# Side-chain preferences of a minibinder against the TsaA-like domain of PYRAB06630

The target is the TsaA-like domain of PYRAB06630, a probable S-adenosyl-L-methionine-binding protein from Pyrococcus abyssi: YRPIGIIHSPFKEPKDVPIQASAAKDIEGTVEVFPEFSEGLKDIEEFSHIILIYHFHRAKFKGLLVEPYMHEEKHGVFATRAPARPNPIGISVVRLVERKGNILRIRDVDILDGTPLLDIKPYVPEFDVREN

The starting design is a minibinder of 94 residues: HNGDKLLSPRQRAELAELKKVFRLYLEDFEELLEEYGGYFPDARADYEALKAAVDGFDAVTYKEYSEQLENVLGKMEVLNQYRYRIAAMEEAAS

Co-folded model of the target and the binder:
């Protein structure tokens, strides 16, 4: 995996992130997809919800380095666990409110601000009873 | 009902790909349990619940897929909370 964008939220430190999903309800954020990947957003706004796959990081300035340092002890990365990854992944579902180019407005955000985005998937596919 | 409709081969392949991502999440979390499990008495049980949901993520109909995905993601949310709690503990200790 490599980053395709950045997730923005009002949670600046890990302690600020809501512990319960109900506390994250209607909390707004944005997903910024890097321009070179924006073609992949075609038709994403057809979905009411999306799954975000991201790097779990700890703090805004130091969190970008934390996961690599946790793996510096990793004389055991290849000896203790395979396929160990330098940065653990996170997975969250969020509501997609609006798309403006390479910027997605989202709600129900439970993710630390500045978190690197790895992938976006539609929630589902969305299989309701609408005609198709 | 669209819910009883079978997933297409392409949709089944997408499900299998997503299941691999869920398993990667479980592997990463298991490493945290070995280091921090003693601070969180329920974390092993919550991990096992997610693991069972991921192992059962094998839908063949649209309804099964929706229900199973909701179940997996709901349990995933619980484990995400442990990760941020651990990160907060590490910051307080530094």
């Amino acid at each position: 995996y490599r980053p395709i964008g950045i997730i923005h939220s009002p949670f600046k430190e890990p302690k600020d992130v809501p512990i319960q999903a109900s506390a994250a309800k209607d909390i707004e954020g944005t997903v910024e997809v890097f321009p070179e990947f924006s073609e992949g957003l075609k038709d994403i706004e057809e979905f009411s919800h999306i799954i975000l796959i991201y790097h779990f990081h700890r703090a805004k300035f130091k969190g970008l380095l934390v996961e690599p340092y946790m793996h510096e002890e990793k004389h055991g990365v290849f000896a203790t666990r395979a396929p160990a990854r330098p940065n653990p992944i996170g997975i969250s579902v969020v509501r997609l409110v609006e798309r403006k180019g390479n910027i997605l407005r989202i709600r129900d955000v439970d993710i630390l601000d500045g978190t690197p985005l790895l992938d976006i998937k539609p929630y589902v596919p969305e299989f309701d009873v609408r005609e198709n | 009902h669209n819910g009883d409709k079978l997933l297409s081969p392409r949709q089944r392949a997408e499900l299998a790909e997503l299941k691999k991502v869920f398993r990667l999440y479980l592997e990463d979390f298991e490493e945290l349990l070995e280091e921090y499990g003693g601070y969180f008495p329920d974390a092993r049980a919550d991990y096992e619940a997610l693991k069972a949901a991921v192992d059962g993520f094998d839908a063949v109909t649209y309804k099964e897929y929706s229900e199973q995905l909701e179940n997996v993601l709901g349990k995933m949310e619980v484990l995400n909370q442990y990760r941020y709690r651990i990160a907060a503990m590490e910051e307080a200790a530094s």

The site combines hydrophobic strand residues of the target, including I51, I53, I89 and I91, with loops bearing I19, F56, L112 and Y123. The acidic target residues E13 and D110 also lie at this surface. The binder covers it mainly with helices 1 and 3.

All structures and binding effects described here are computed, and none comes from experiment. Each candidate is made from the running best, initially the starting design, and compared with it. Mutations always refer to the binder.

## E27I

E27, in helix 1, has no stable contact with the target. With isoleucine there, the candidate scores about level with the start and is set aside. The pose shifts, but the new side chain finds no lasting partner either, which may explain why the added hydrophobicity brings nothing.

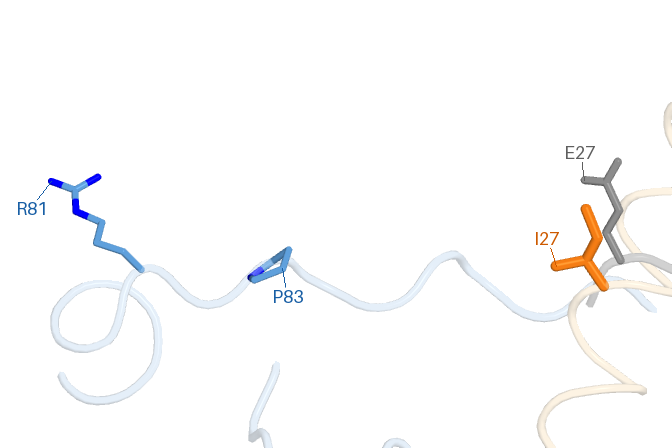
E27I is shown with target R81 and P83, with the old side chain gray, the new one orange and target residues blue. Dashes in these pictures mark polar contacts in a single prediction; the text counts only contacts that most of the models share.

## E91A

Binder E91, in helix 3, rests on target P14 near the like charge of target E13. Alanine leaves predicted affinity essentially unchanged, so glutamate stays. A91 only grazes target A59 in a shifted pose, and lost packing may offset any relief from repulsion.

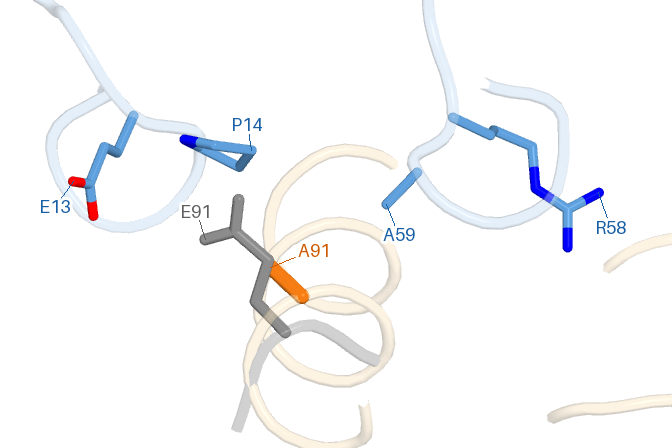
E91A is shown with target E13, P14, R58 and A59.

## L73E

Glutamate replaces L73, which lies against target I51 and Y123 from helix 3. Predicted affinity falls sharply. No reliable pose emerges, so new contacts cannot be assigned, but burying a charge on a hydrophobic patch is a likely cause.

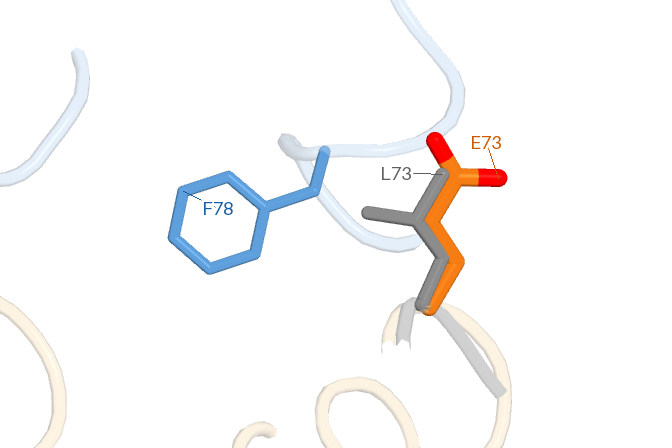
L73E is shown with target F78, the old binder superimposed on the new pose.

## L73Y+N80W

The same leucine becomes tyrosine, while tryptophan replaces N80, which touches target F56 and hydrogen-bonds to the backbone of target I91. This candidate scores far below the start, and its placement is uncertain. The large rings may not fit a closely packed interface, although either mutation alone could be responsible.

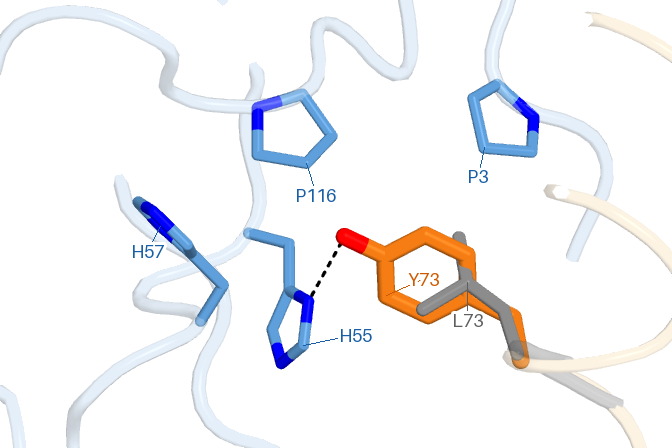
L73Y is shown with target P3, H55, H57 and P116, the old binder superimposed on the new pose.

## Q81E

Binder Q81, in helix 3, contacts target I19 and hydrogen-bonds to its backbone. The glutamate variant comes out behind in the prediction. E81 still touches target I19, but the pose shifts and its hydrogen bond moves to the backbone of target A21. An extra negative charge in the vicinity of target D110 may be unfavorable.

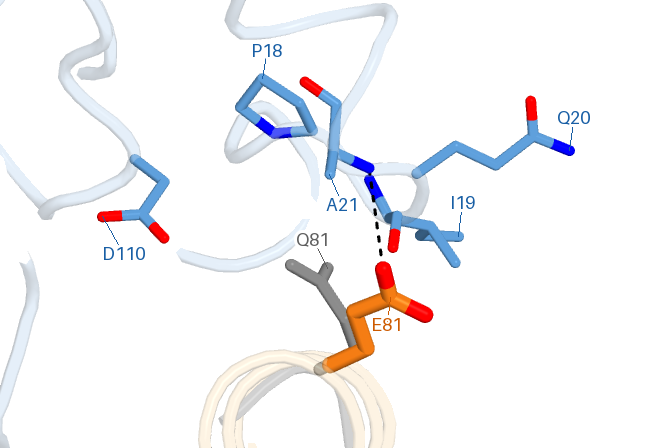
Q81E is shown with target P18, I19, Q20, A21 and D110.

## E77Q

E77, in helix 3, sits against target A21 and close to the acidic target D110. With glutamine, predicted affinity rises, and this candidate becomes the running best. Q77 keeps the packing without the charge, so reduced repulsion is the probable reason. Binder L73 also gains contact with target V93, and binder N80 a hydrogen bond to target Y54.

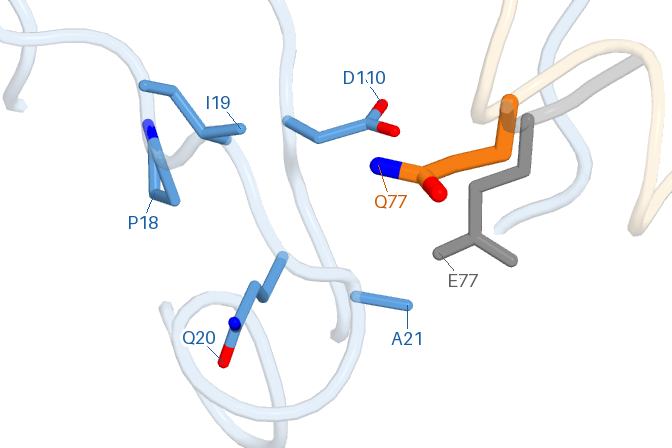
E77Q is shown with target I19, A21 and D110.

## D28Q+A87M

Glutamine replaces D28, which touches target P88 from helix 1, and methionine replaces A87, which touches target P14 from helix 3. The pair scores above the running best and is carried forward. Both old contacts survive. Q28 adds a hydrogen bond to the backbone of target I89, while M87 extends to target F56, R58 and A59. Longer reach plausibly helps at either position, but the contributions cannot be separated.

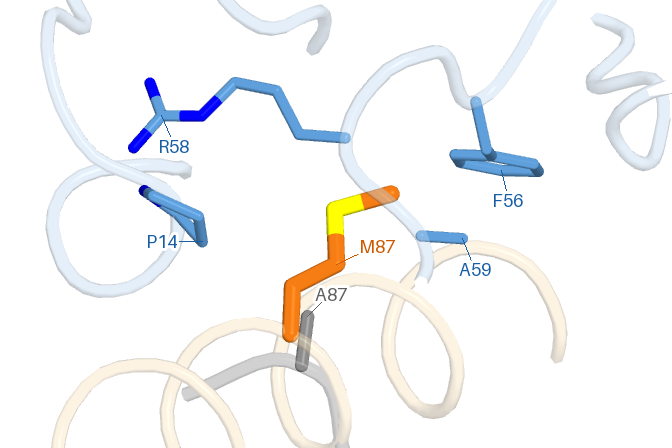
A87M is shown with target P14, F56, R58 and A59.

## R83T

Binder R83, in helix 3, lies against target F56 and P88. Threonine comes out slightly ahead in the prediction and is retained. T83 contacts target F56 and F61, and binder L32, Y36 and I86 now meet that same F61. The shorter side chain may leave room for this ring to settle between the helices.

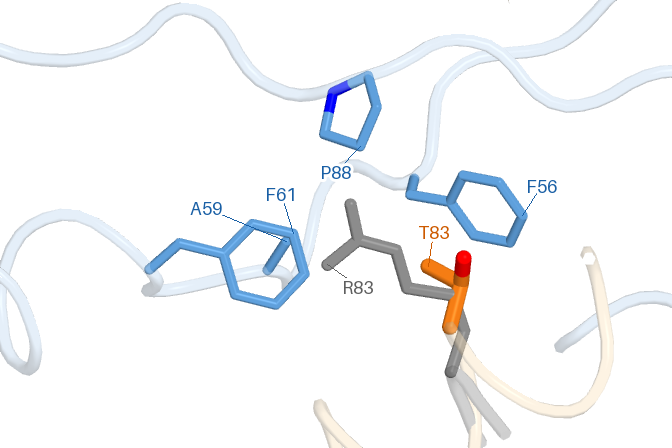
R83T is shown with target F56, A59, F61 and P88.

## E31G+M76I

E31, in helix 1, only brushes target R85, whereas M76, in helix 3, rests on target I91. Changing them to glycine and isoleucine gives about the same predicted affinity, and neither is kept. G31 remains marginal and I76 still meets target I91, suggesting that another hydrophobic residue can serve there.

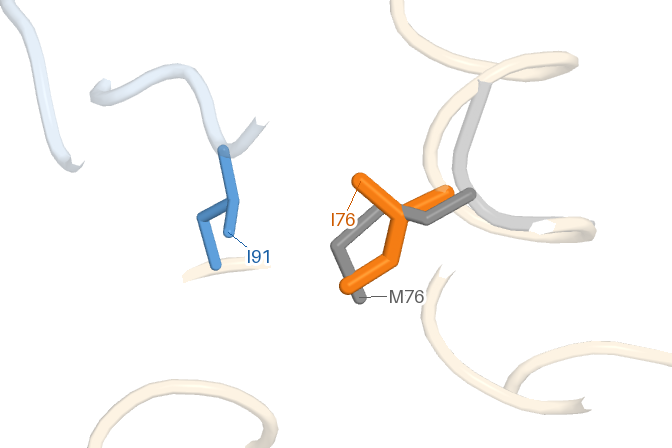
M76I is shown with target I91.

## E27D+M87L

Aspartate replaces the unengaged E27, and leucine replaces M87, which now spans target P14, F56, R58, A59 and F61. The candidate scores below the running best. D27 has no stable partner, and L87 retains only target P14 and F56. The reduced reach of leucine is the likelier cause, though it is not tested alone.

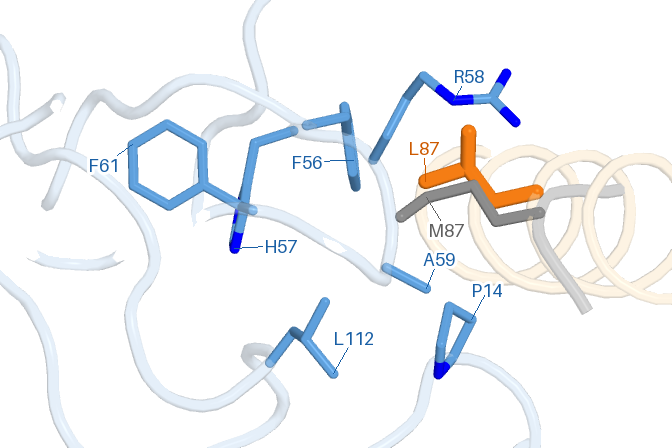
M87L is shown with target P14, F56, R58, A59 and F61.

## Q77A+M87Y

Q77, which contacts target A21, becomes alanine, while M87, on the patch around target F56, becomes tyrosine. Predicted affinity falls slightly. A77 scarcely reaches the target. Y87 gains target H57 and a hydrogen bond to the backbone of target F56, but loses target A59 and F61. Binder L32 and Y36 also leave that F61, so lost packing may outweigh the gains, with neither mutation isolated.

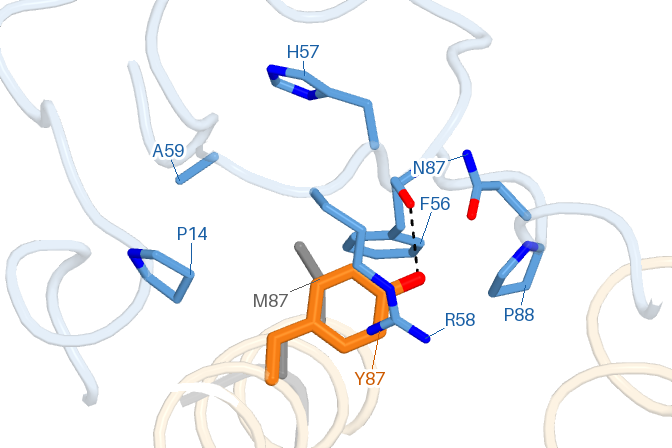
M87Y is shown with target P14, F56, H57, R58 and A59.

## V21I

In the running best, V21 of helix 1 makes only glancing contact with target Y1, I53, I89 and I91. Isoleucine comes out even in the prediction and is not adopted. It settles against target I53, apparently too small a gain to matter.

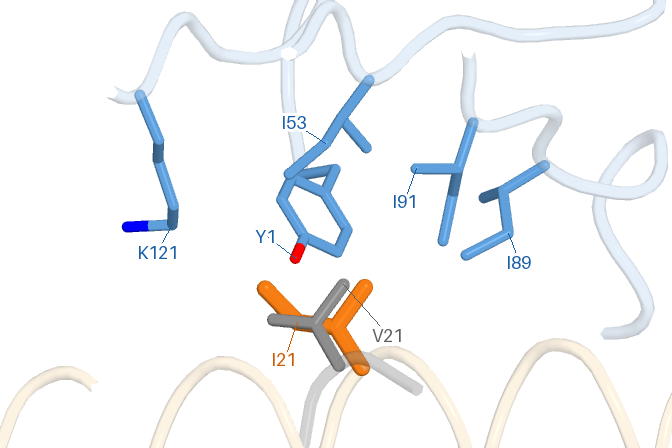
V21I is shown with target Y1, I53, I89, I91 and K121.

## T83K

Lysine replaces T83, which touches target F56 and F61. This candidate comes out behind in the prediction. K83 keeps target F56 and hydrogen-bonds to the backbone of target I89, but both it and binder Y36 lose target F61. As with arginine, a long cationic side chain seems to hinder packing around that ring.

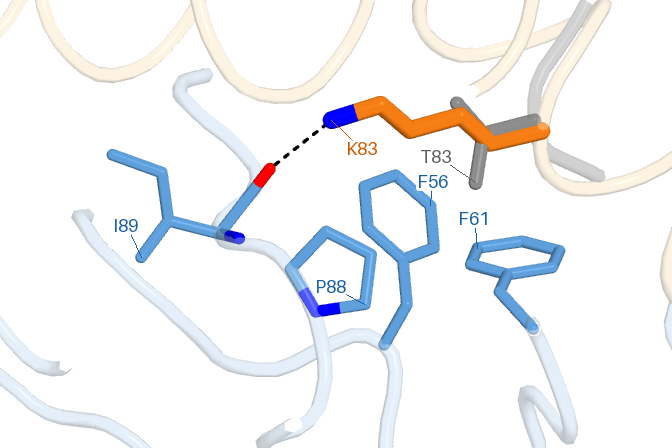
T83K is shown with target F56, F61, P88 and I89.

## L69M+Q81N

In helix 3, L69 contacts target I51 and Y123, and Q81 contacts target I19. With methionine and asparagine in their places, predicted affinity holds steady and the running best stands. M69 keeps the same partners, while N81 adds hydrogen bonds to the backbone of target P18 and I19. Preserved packing may explain the tolerance, but the extra bonds bring no evident net benefit.

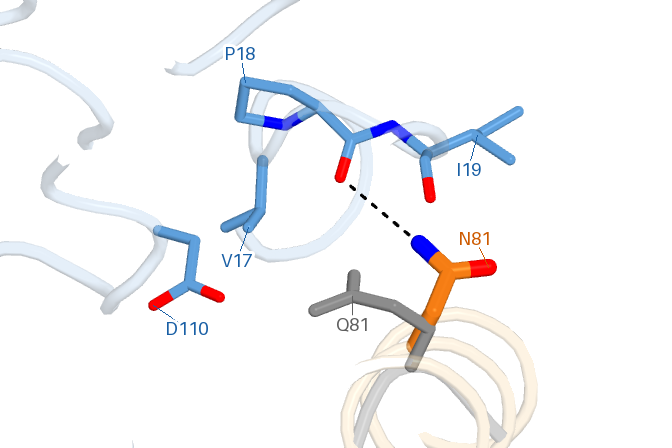
Q81N is shown with target V17, P18, I19 and D110.

## K5E

This mutation reverses the charge of K5, a loop residue with no persistent target contact. The candidate scores on a par with the running best and is not retained. E5 is equally unengaged, and new contacts near the binder's N-terminus appear to count for little.

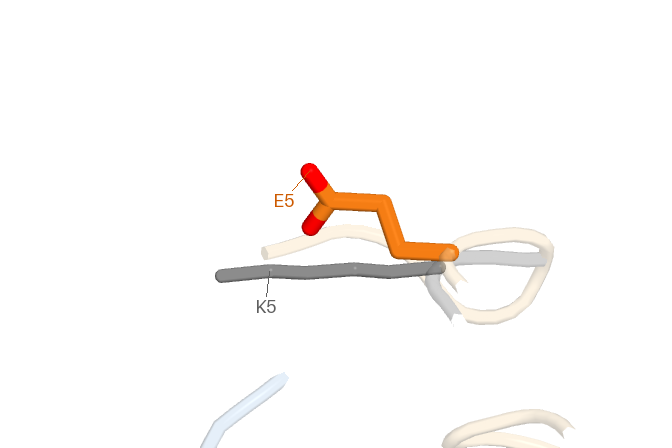
K5E is shown with no target residue close enough to draw.

## Y84A

Binder Y84, in helix 3, lies among target P14, V17, F56, I111 and L112 and hydrogen-bonds to the backbone of the last. Predicted affinity falls steeply with alanine. Only the contact with target V17 remains, which suggests that the ring's packing, its hydrogen bond or both anchor this region.

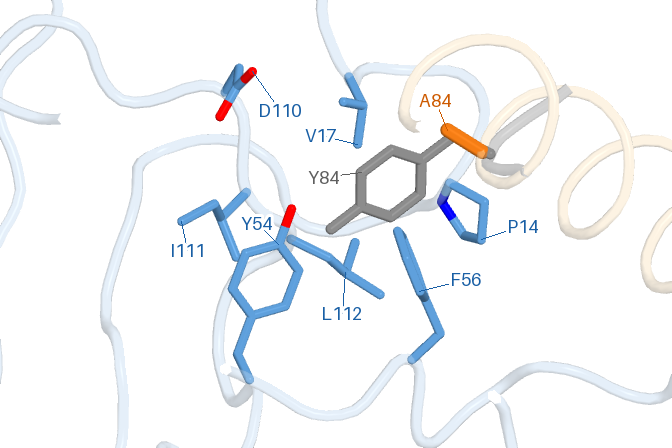
Y84A is shown with target P14, V17, F56, I111 and L112.

## I86Q

I86, in helix 3, leans on target F61. The glutamine variant scores below the running best. Q86 still touches the ring, but binder M87 loses target F56 and F61, and binder Q28 loses its hydrogen bond to the target backbone. A polar amide probably supports this hydrophobic cluster less well.

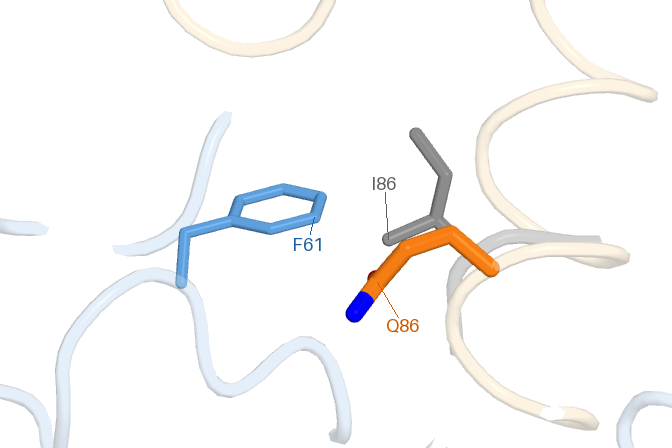
I86Q is shown with target F61.

## Y62K+Q81F

Lysine replaces Y62 of helix 3, now just skimming target E126, and phenylalanine replaces Q81 beside target I19. The pair roughly ties in the prediction and is not kept. K62 stays peripheral, while F81 spreads over target P18, I19, Q20 and A21. Losses elsewhere, including binder Y25 leaving target I89 and G90, may cancel that gain.

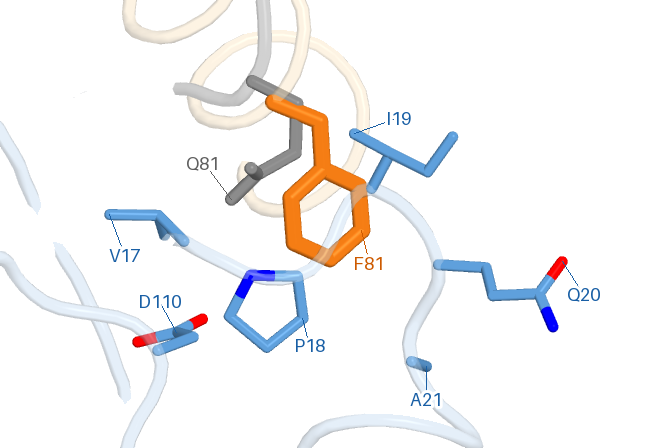
Q81F is shown with target P18, I19, Q20 and A21.

## D28Q+E77Q+R83T+A87M and what the target favors

The best design overall carries these four mutations, scores far above the start and has a confidently predicted interface: HNGDKLLSPRQRAELAELKKVFRLYLEQFEELLEEYGGYFPDARADYEALKAAVDGFDAVTYKEYSEQLENVLGKMQVLNQYTYRIMAMEEAAS

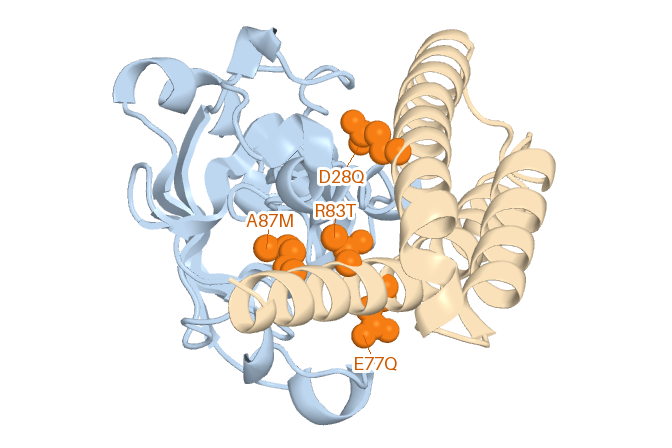
The final complex is shown with the target pale blue, the binder pale orange and side chains that differ from the start as orange spheres.

The predictions favor an interface carried by binder helix 3. Its clearest preferences are leucine at 73, against target I51, V93 and Y123, and tyrosine at 84, which packs broadly and bonds to the backbone of target L112. Between them, binder N80 hydrogen-bonds to target Y54, S92 and the I91 backbone. Binder L69 and M76 add hydrophobic contacts, while F22, L24, Y25 and Q28 of helix 1 cover the target from P88 to I91.

Around target F56 and F61, the favored binder combination is a short threonine at 83, a hydrophobic isoleucine at 86 and a long, flexible methionine at 87, supported by L32 and Y36. Near target I19, A21 and D110, uncharged side chains are preferred at binder positions 77 and 81, with latitude in size at 81.

The predictions argue against acidic residues at binder positions 73, 77 and 81, bulky aromatics at 73 and 80 together, long cationic residues at 83, truncation at 84 and a polar amide at 86. Peripheral mutations change little, and an added hydrogen bond does not reliably raise predicted affinity, particularly when packing around target F61 is lost.